# Reading a nanobody interface with bleomycin resistance protein

The target, bleomycin resistance protein from Actinomycetes: MILGVDHVGLATAEPARAGEQLAALGMVRTDHGRADAYGVACEFWNLPGDRAGTAVELVSPTRAGSAVDGRLAGQGPGLYHLALAVDDLAGETARLRRSGFLALDAEPCRGARPGMSVAFLYLPEPAELLVELVHYAPPAPSR

The starting nanobody: QVQLQESGGGLVQPGGSLRLSCAASGTNLKKNLVGWYRQAPGKERELVASILKDLFTKYAESVEGRFTISRDNVKNTLYLQMNSLKPEDTAMYYCRDDYKESWGQGTQVTVSS

Predicted structure:
């Protein structure tokens, strides 16, 4: 089941400068990391009163041949993908493939946040939308 | 009718480089999910690299940092630049258009002393 919007991704080659713009909107960086399978560094920005809500993710290359190189070269920085939280990553991937969407990952990849697994899909014409399915593993029990 | 023709394979020493080409007709590589796959003897065919328009590129973990996928939209040709080749890269390499579900005939890459 799709549970909601986890984040909206922005591709940029200058995450520090883009972060200053998000800060001017009143946002704060709530998390960061790398998604090495895609060759990108990721920063997650939220409004301070909504740190568990939908994030804006800044996505930038960490190496030549990153997943976002073509987007940056062709269209420049900007809105890149929509991420949807799911309770069953494999099940939702299979369901959406049966609906005619293109799976871009053969298997789930580790995302940039703790416990985060991701798989990318592409919605072809007419939507032409890059979608990321996201699943968060429950944290290990404390104590 | 979709036709995909690979070339550029051959015998190379470890640490060497090769550039594979895939000339396409009957399809538009610019708009489709396209990629390189490889199959070593006794193994299943695996994804090496894929590219979707100017939106998304992905590499197998085993080739990350060594291989680069690209295309020439004017020539309608897909490329795989392979650097720092290892014996484990020995395989038949295939071009695929995932949207058209079409395969090339393959080109052999052999990495050995």
């Amino acid at each position: 089941m799709i549970l909601g919007v986890d984040h909206v991704g922005l591709a940029t080659a200058e995450p520090a400068r883009a972060g200053e713009q998000l800060a001017a909107l009143g946002m704060v960086r709530t998390d960061h990391g790398r998604a090495d399978a895609y060759g990108v560094a990721c920063e997650f920005w939220n409004l301070p009163g909504d740190r568990a809500g939908t994030a804006v993710e800044l996505v930038s290359p960490t190496r030549a041949g990153s997943a976002v190189d073509g987007r940056l070269a062709g269209q420049g920085p900007g809105l890149y993908h929509l991420a949807l939280a799911v309770d069953d990553l494999a099940g939702e991937t299979a369901r959406l493939r049966r609906s005619g969407f293109l799976a871009l990952d053969a298997e789930p990849c580790r995302g940039a946040r703790p416990g985060m697994s991701v798989a990318f899909l592409y919605l072809p014409e007419p939507a032409e939308l890059l979608v990321e399915l996201v699943h968060y593993a429950p944290p290990a029990p404390s104590r | 009718q979709v036709q995909l023709q690979e070339s550029g394979g051959g015998l190379v020493q470890p640490g060497g480089s090769l550039r594979l080409s895939c000339a396409a007709s009957g399809t538009n590589l610019k708009k489709n999910l396209v990629g390189w796959y490889r199959q070593a003897p006794g193994k299943e065919r695996e994804l090496v690299a894929s590219i979707l328009k100017d939106l998304f590129t992905k590499y197998a973990e085993s080739v990350e940092g060594r291989f680069t996928i690209s295309r020439d939209n004017v020539k309608n040709t897909l490329y795989l630049q392979m650097n720092s080749l290892k014996p484990e890269d020995t395989a038949m390499y295939y071009c695929r258009d995932d949207y058209k579900e079409s395969w090339g005939q393959g080109t052999q890459v052999t990495v050995s002393s």

The site on the target combines strand residues Tyr80, Phe120 and Tyr122, a loop stretch around Leu104 and Asp105, helical Tyr38, and the segment from Arg63 to Arg71. Numbering is sequential along each chain and follows no antibody scheme. All structures and binding effects here are computed estimates that only experiments could confirm.

## Round 1

The binder's Leu52, in CDR2, rests against the target's Leu104 and Tyr122. What is Leu52Asp predicted to do to binding?

Result: It weakens predicted binding greatly, and the starting design stays. No reliable bound arrangement emerges, probably because burying a charge against this greasy surface is costly.

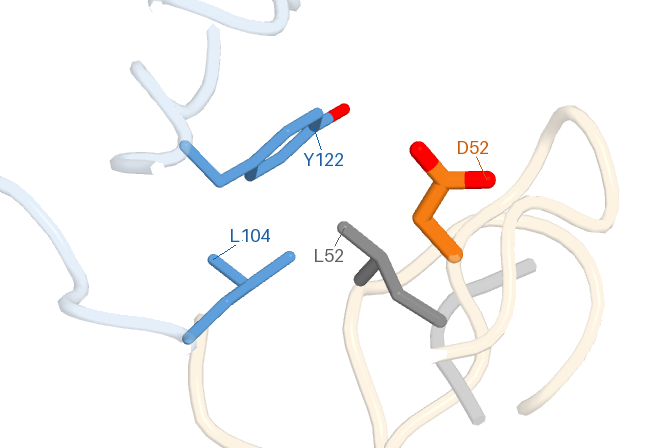
Leu52Asp beside the target's Leu104 and Tyr122, with the old side chain gray, the new one orange and target residues blue. Here and below, any dashes link polar atoms that lie close in one sampled model; the discussion ignores those that don't recur across predictions.

## Round 2

Leu52Phe replaces the same leucine with an aromatic residue. Which is expected to bind more tightly, this variant or the starting design?

Result: The variant, which becomes the best design so far. Phe52 keeps both contacts and also reaches the target's Leu102. The ring probably covers the hydrophobic patch more fully, although neighboring contacts shift too.

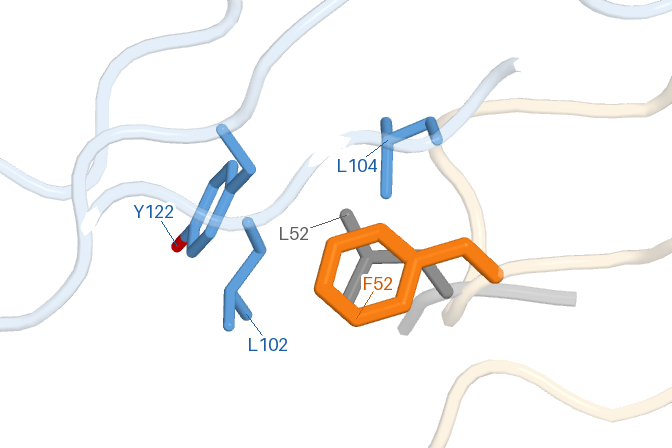
Leu52Phe with the target's Leu102, Leu104 and Tyr122.

## Round 3

Phe52Leu is paired with Leu55Phe. Phe52 covers the target's Leu102, Leu104 and Tyr122, while Leu55 touches Tyr122 and hydrogen-bonds through its backbone to Tyr80. Should this variant bind worse than the best design so far?

Result: Yes, far worse in the prediction, with no dependable placement on the target. Both swaps are dropped. The starting design did dock with Leu52, which suggests that a ring fits poorly at 55.

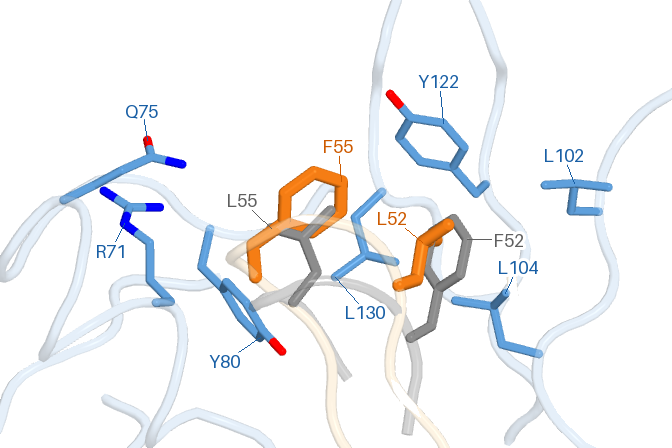
Phe52Leu and Leu55Phe near the target's Tyr80, Leu102, Leu104 and Tyr122.

## Round 4

The binder's Lys58 lies against the target's Tyr38 and Cys109, forms a salt bridge with Asp105 and hydrogen-bonds to the backbone of Glu107. Might Lys58Met be expected to bind more poorly?

Result: Yes, poorer binding is expected, so lysine stays. Met58 touches Tyr38 and Asp105 but loses Cys109 and both polar bonds. Leaving Asp105 without a polar partner here is a likely cost.

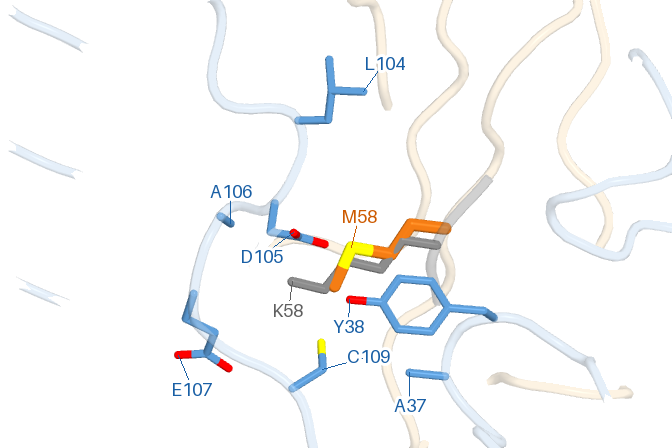
Lys58Met with the target's Tyr38, Asp105, Glu107 and Cys109.

## Round 5

The binder's Asp54 touches the target's Gly70 and shares a backbone hydrogen bond with Arg71. True or false: Asp54Gln changes predicted binding very little?

Result: False; predicted binding deteriorates, and Asp54 remains. Gln54 keeps both contacts, so they do not explain the decline. Farther away, the binder's Phe67 loses a backbone hydrogen bond to the target's Arg63.

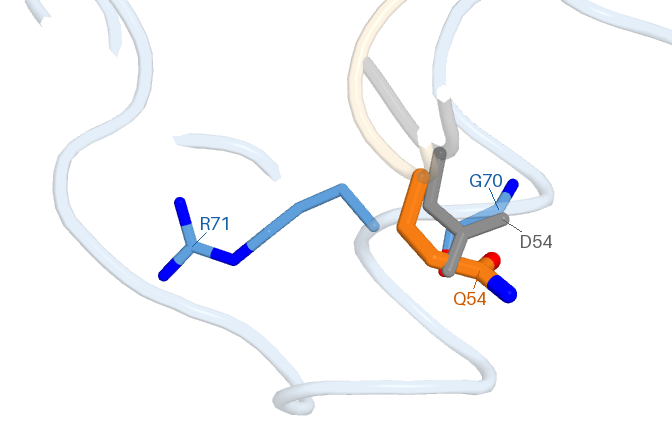
Asp54Gln beside the target's Gly70 and Arg71.

## Round 6

Leu33Tyr changes a CDR1 residue that touches the target's Leu104, and Glu101Gly changes a CDR3 residue with no lasting target contact. What binding outcome is expected for the pair?

Result: Binding is likely much impaired, and neither swap is kept. Tyr33 still touches Leu104 and adds a hydrogen bond to its backbone, while Gly101 makes no steady contact. The contacts leave the loss unexplained, and neither swap can be blamed individually.

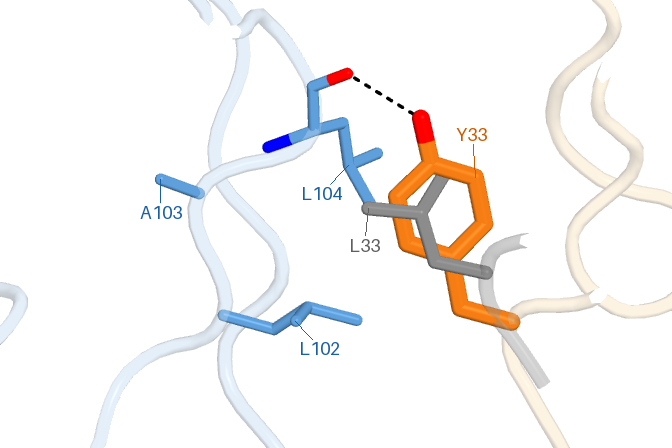
Leu33Tyr near the target's Leu102, Ala103 and Leu104.

## Round 7

Lys58Phe puts a ring in place of the lysine that bonds to the target's Asp105 and Glu107. What does it do to modelled binding?

Result: It weakens modelled binding and is discarded. Phe58 preserves packing against Tyr38, Asp105 and Cys109 but makes neither polar bond, and the binder's Tyr59 loses hydrogen bonds to the target's Ala37 and Gly65. Packing alone apparently cannot replace the polar interactions.

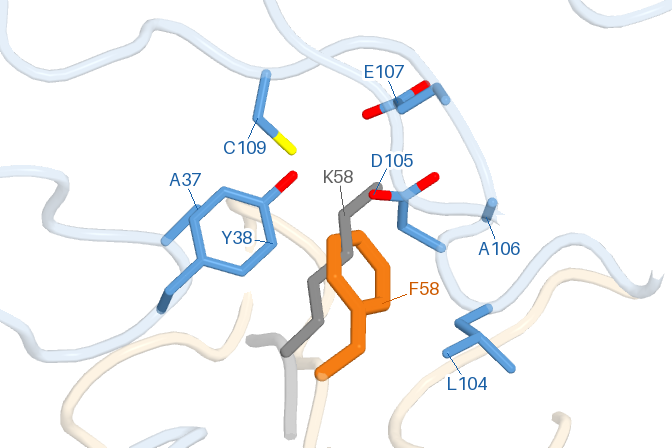
Lys58Phe with the target's Tyr38, Asp105, Glu107 and Cys109.

## Round 8

The binder's Thr57, in CDR2, sits against the target's Ala67. Which is predicted to bind more tightly, the Thr57Ile variant or the best design so far?

Result: The Thr57Ile variant, which is carried forward alongside Phe52. Ile57 spans the target's Gly65, Ser66 and Ala67. Isoleucine keeps threonine's branched shape but offers more nonpolar surface, which probably suits this run of small residues.

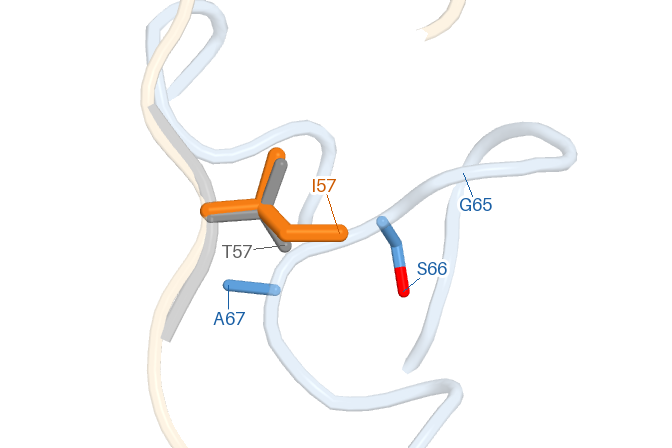
Thr57Ile along the target's Gly65, Ser66 and Ala67.

## Round 9

The binder's Phe56 nestles among the target's Tyr38, Leu104, Asp105 and Phe120. Should Phe56His bind worse than the best design so far?

Result: No, predicted binding is about the same, and Phe56 stays. His56 keeps the other three contacts and hydrogen-bonds to Asp105, while the binder's Leu55 loses its bond to the target's Tyr80. The gain and loss may cancel.

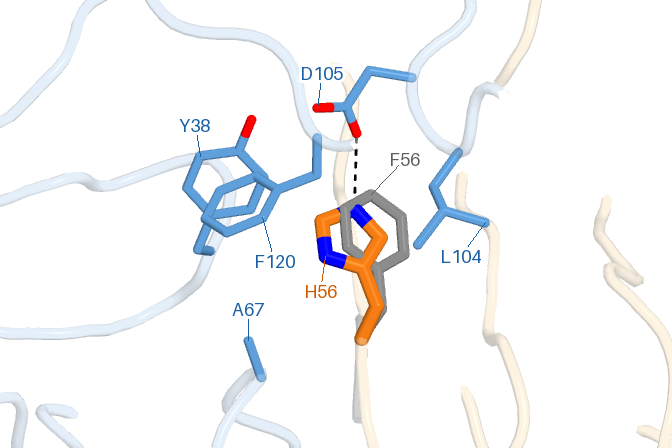
Phe56His among the target's Tyr38, Leu104, Asp105 and Phe120.

## Round 10

Lys58Met returns, now with Ile57 in place and lysine still bonded to the target's Asp105 and Glu107. Might poorer binding be expected?

Result: Yes, binding is again predicted to be poorer, and the swap is dropped. Met58 gives up both bonds and the Cys109 contact. A new contact between the binder's Leu47 and the target's Ala106 apparently cannot compensate.

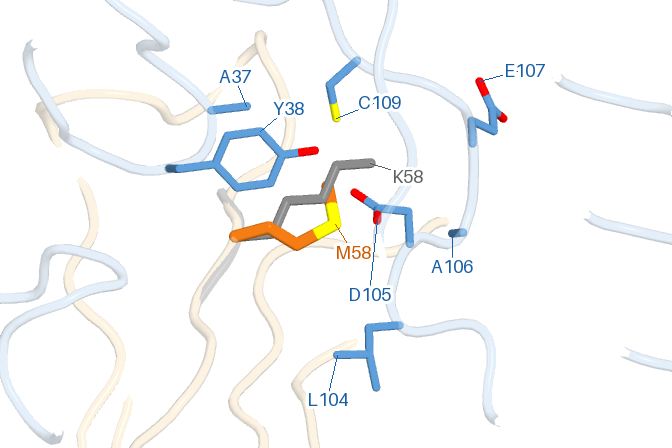
Lys58Met near the target's Tyr38, Asp105, Ala106 and Glu107.

## Round 11

Leu55Asn and Ile57Val come together. Leu55 engages the target's Tyr80 and Tyr122, and Ile57 lies along Gly65 to Ala67. True or false: the pair changes predicted binding very little?

Result: False; predicted binding deteriorates, and both are rejected. Asn55 only grazes the target's Ala67, Tyr80 and Leu130, and the shorter Val57 no longer reaches Gly65. Reduced packing at either position could be responsible.

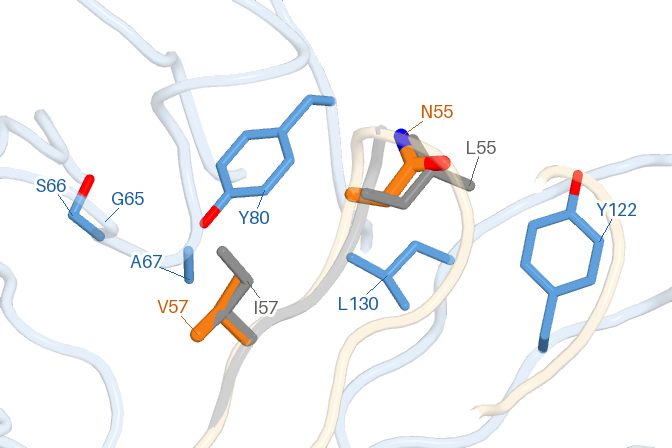
Leu55Asn and Ile57Val with the target's Gly65, Ala67, Tyr80 and Tyr122.

## Round 12

Asp54Ser and Leu55Gln alter neighbors that contact the target's Gly70 and Arg71, and Tyr80 and Tyr122, respectively. What is the expected outcome relative to the best design so far?

Result: Binding is likely impaired, so neither is retained. Ser54 preserves its contacts, and Gln55 keeps the backbone bond to Tyr80 but leaves Tyr122. That lost hydrophobic contact is a plausible cause, though the change at 54 may also matter.

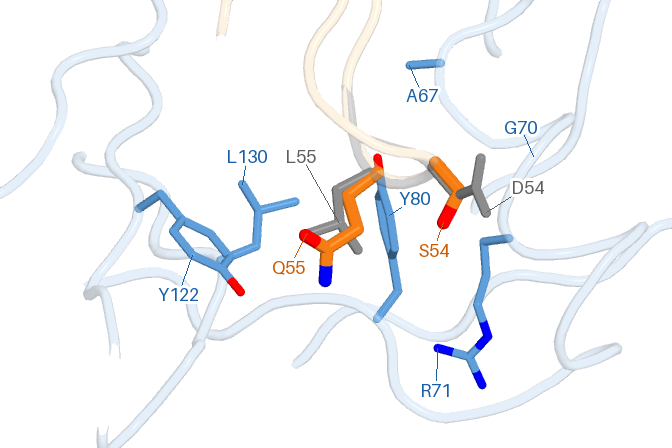
Asp54Ser and Leu55Gln with the target's Gly70, Arg71, Tyr80 and Tyr122.

## Round 13

The binder's Phe52 covers the target's Leu102, Leu104 and Tyr122. What is Phe52Ile predicted to do to binding?

Result: It weakens predicted binding sharply, and Phe52 stays. Ile52 misses Leu102, and the binder's Ile57 slips off the target's Ser66 and Ala67. Hydrophobicity alone seems insufficient: the ring's reach may also help seat the loop.

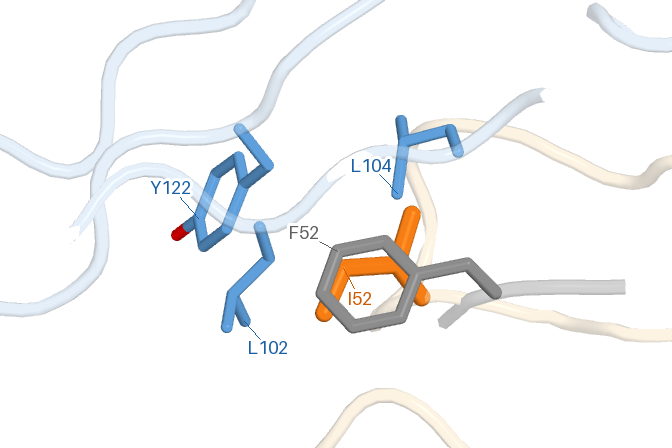
Phe52Ile against the target's Leu102, Leu104 and Tyr122.

## Round 14

The binder's Tyr99, in CDR3, has no persistent contact with the target. Which should bind more tightly, the Tyr99Thr variant or the best design so far?

Result: Neither; they look equivalent in the prediction, and Tyr99 is left in place. Thr99 makes no lasting contact either, so this side chain probably contributes little to the interface.

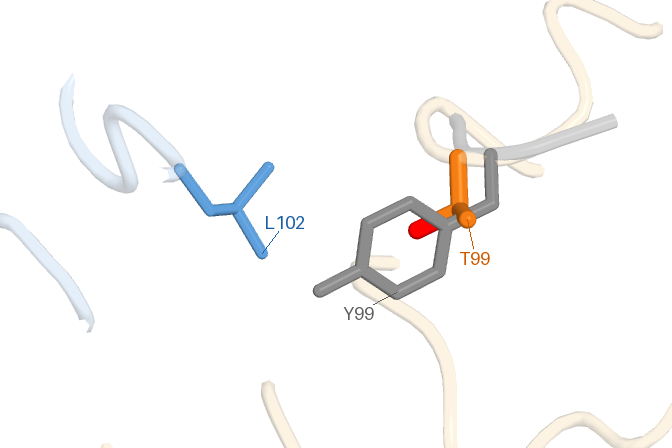
Tyr99Thr shown with the target's Leu102.

## Round 15

Phe56His and Lys58Met are combined. Both old residues touch the target's Tyr38 and Asp105, with Lys58 supplying the salt bridge. Should this variant bind worse than the best design so far?

Result: No, it is predicted to bind better, and both swaps are carried forward. His56 hydrogen-bonds to Asp105, Met58 lies against Tyr38, Asp105 and Cys109, and the binder's Leu47 meets the target's Ala106.

Separately, histidine was neutral and methionine unfavorable, so the gain belongs to the pair. Histidine may take over as the polar partner of Asp105, freeing position 58 for a nonpolar side chain.

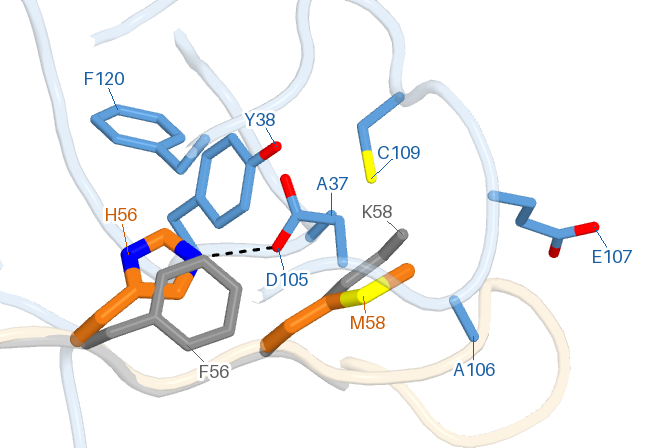
Phe56His and Lys58Met with the target's Tyr38, Asp105, Cys109 and Phe120.

## Round 16

The binder's His56 touches the target's Tyr38, Leu104 and Phe120 and hydrogen-bonds to Asp105. Might His56Leu be expected to bind more poorly?

Result: Yes, poorer binding is expected, so His56 stays. Leu56 keeps the three packing contacts but cannot make the hydrogen bond. With methionine at 58, Asp105 again lacks a polar partner, which supports the explanation above.

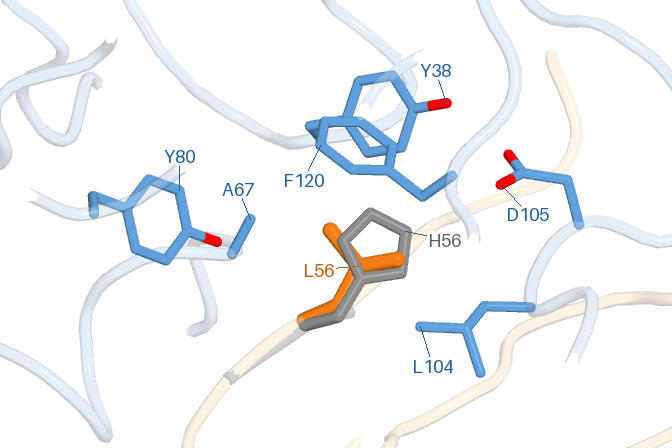
His56Leu among the target's Tyr38, Leu104, Asp105 and Phe120.

## What this target wants

The best design overall comes from round 15 and carries Leu52Phe, Phe56His, Thr57Ile and Lys58Met. It is predicted to bind far better than the starting nanobody, with a confidently modelled interface.

Its sequence: QVQLQESGGGLVQPGGSLRLSCAASGTNLKKNLVGWYRQAPGKERELVASIFKDLHIMYAESVEGRFTISRDNVKNTLYLQMNSLKPEDTAMYYCRDDYKESWGQGTQVTVSS

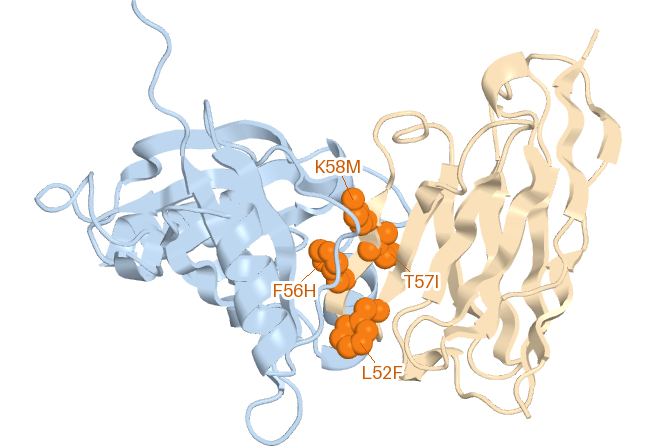
The final complex, with the target pale blue, the binder pale orange and side chains that differ from the start as orange spheres.

CDR2 carries most of the interface. The predictions favor phenylalanine at binder position 52, covering the target's Leu102, Leu104 and Tyr122, and isoleucine at 57, lying along Gly65 to Ala67. They also favor a polar partner for the target's Asp105: either Lys58 or, better, His56 combined with Met58.

Elsewhere they favor keeping the binder's Asp54, Leu55 and Leu33, although the two leucines were only changed alongside other residues. The swaps to avoid, on these predictions, are a charge or a smaller aliphatic side chain at 52, probably a ring or polar side chain at 55, and nonpolar residues at both 56 and 58 at once.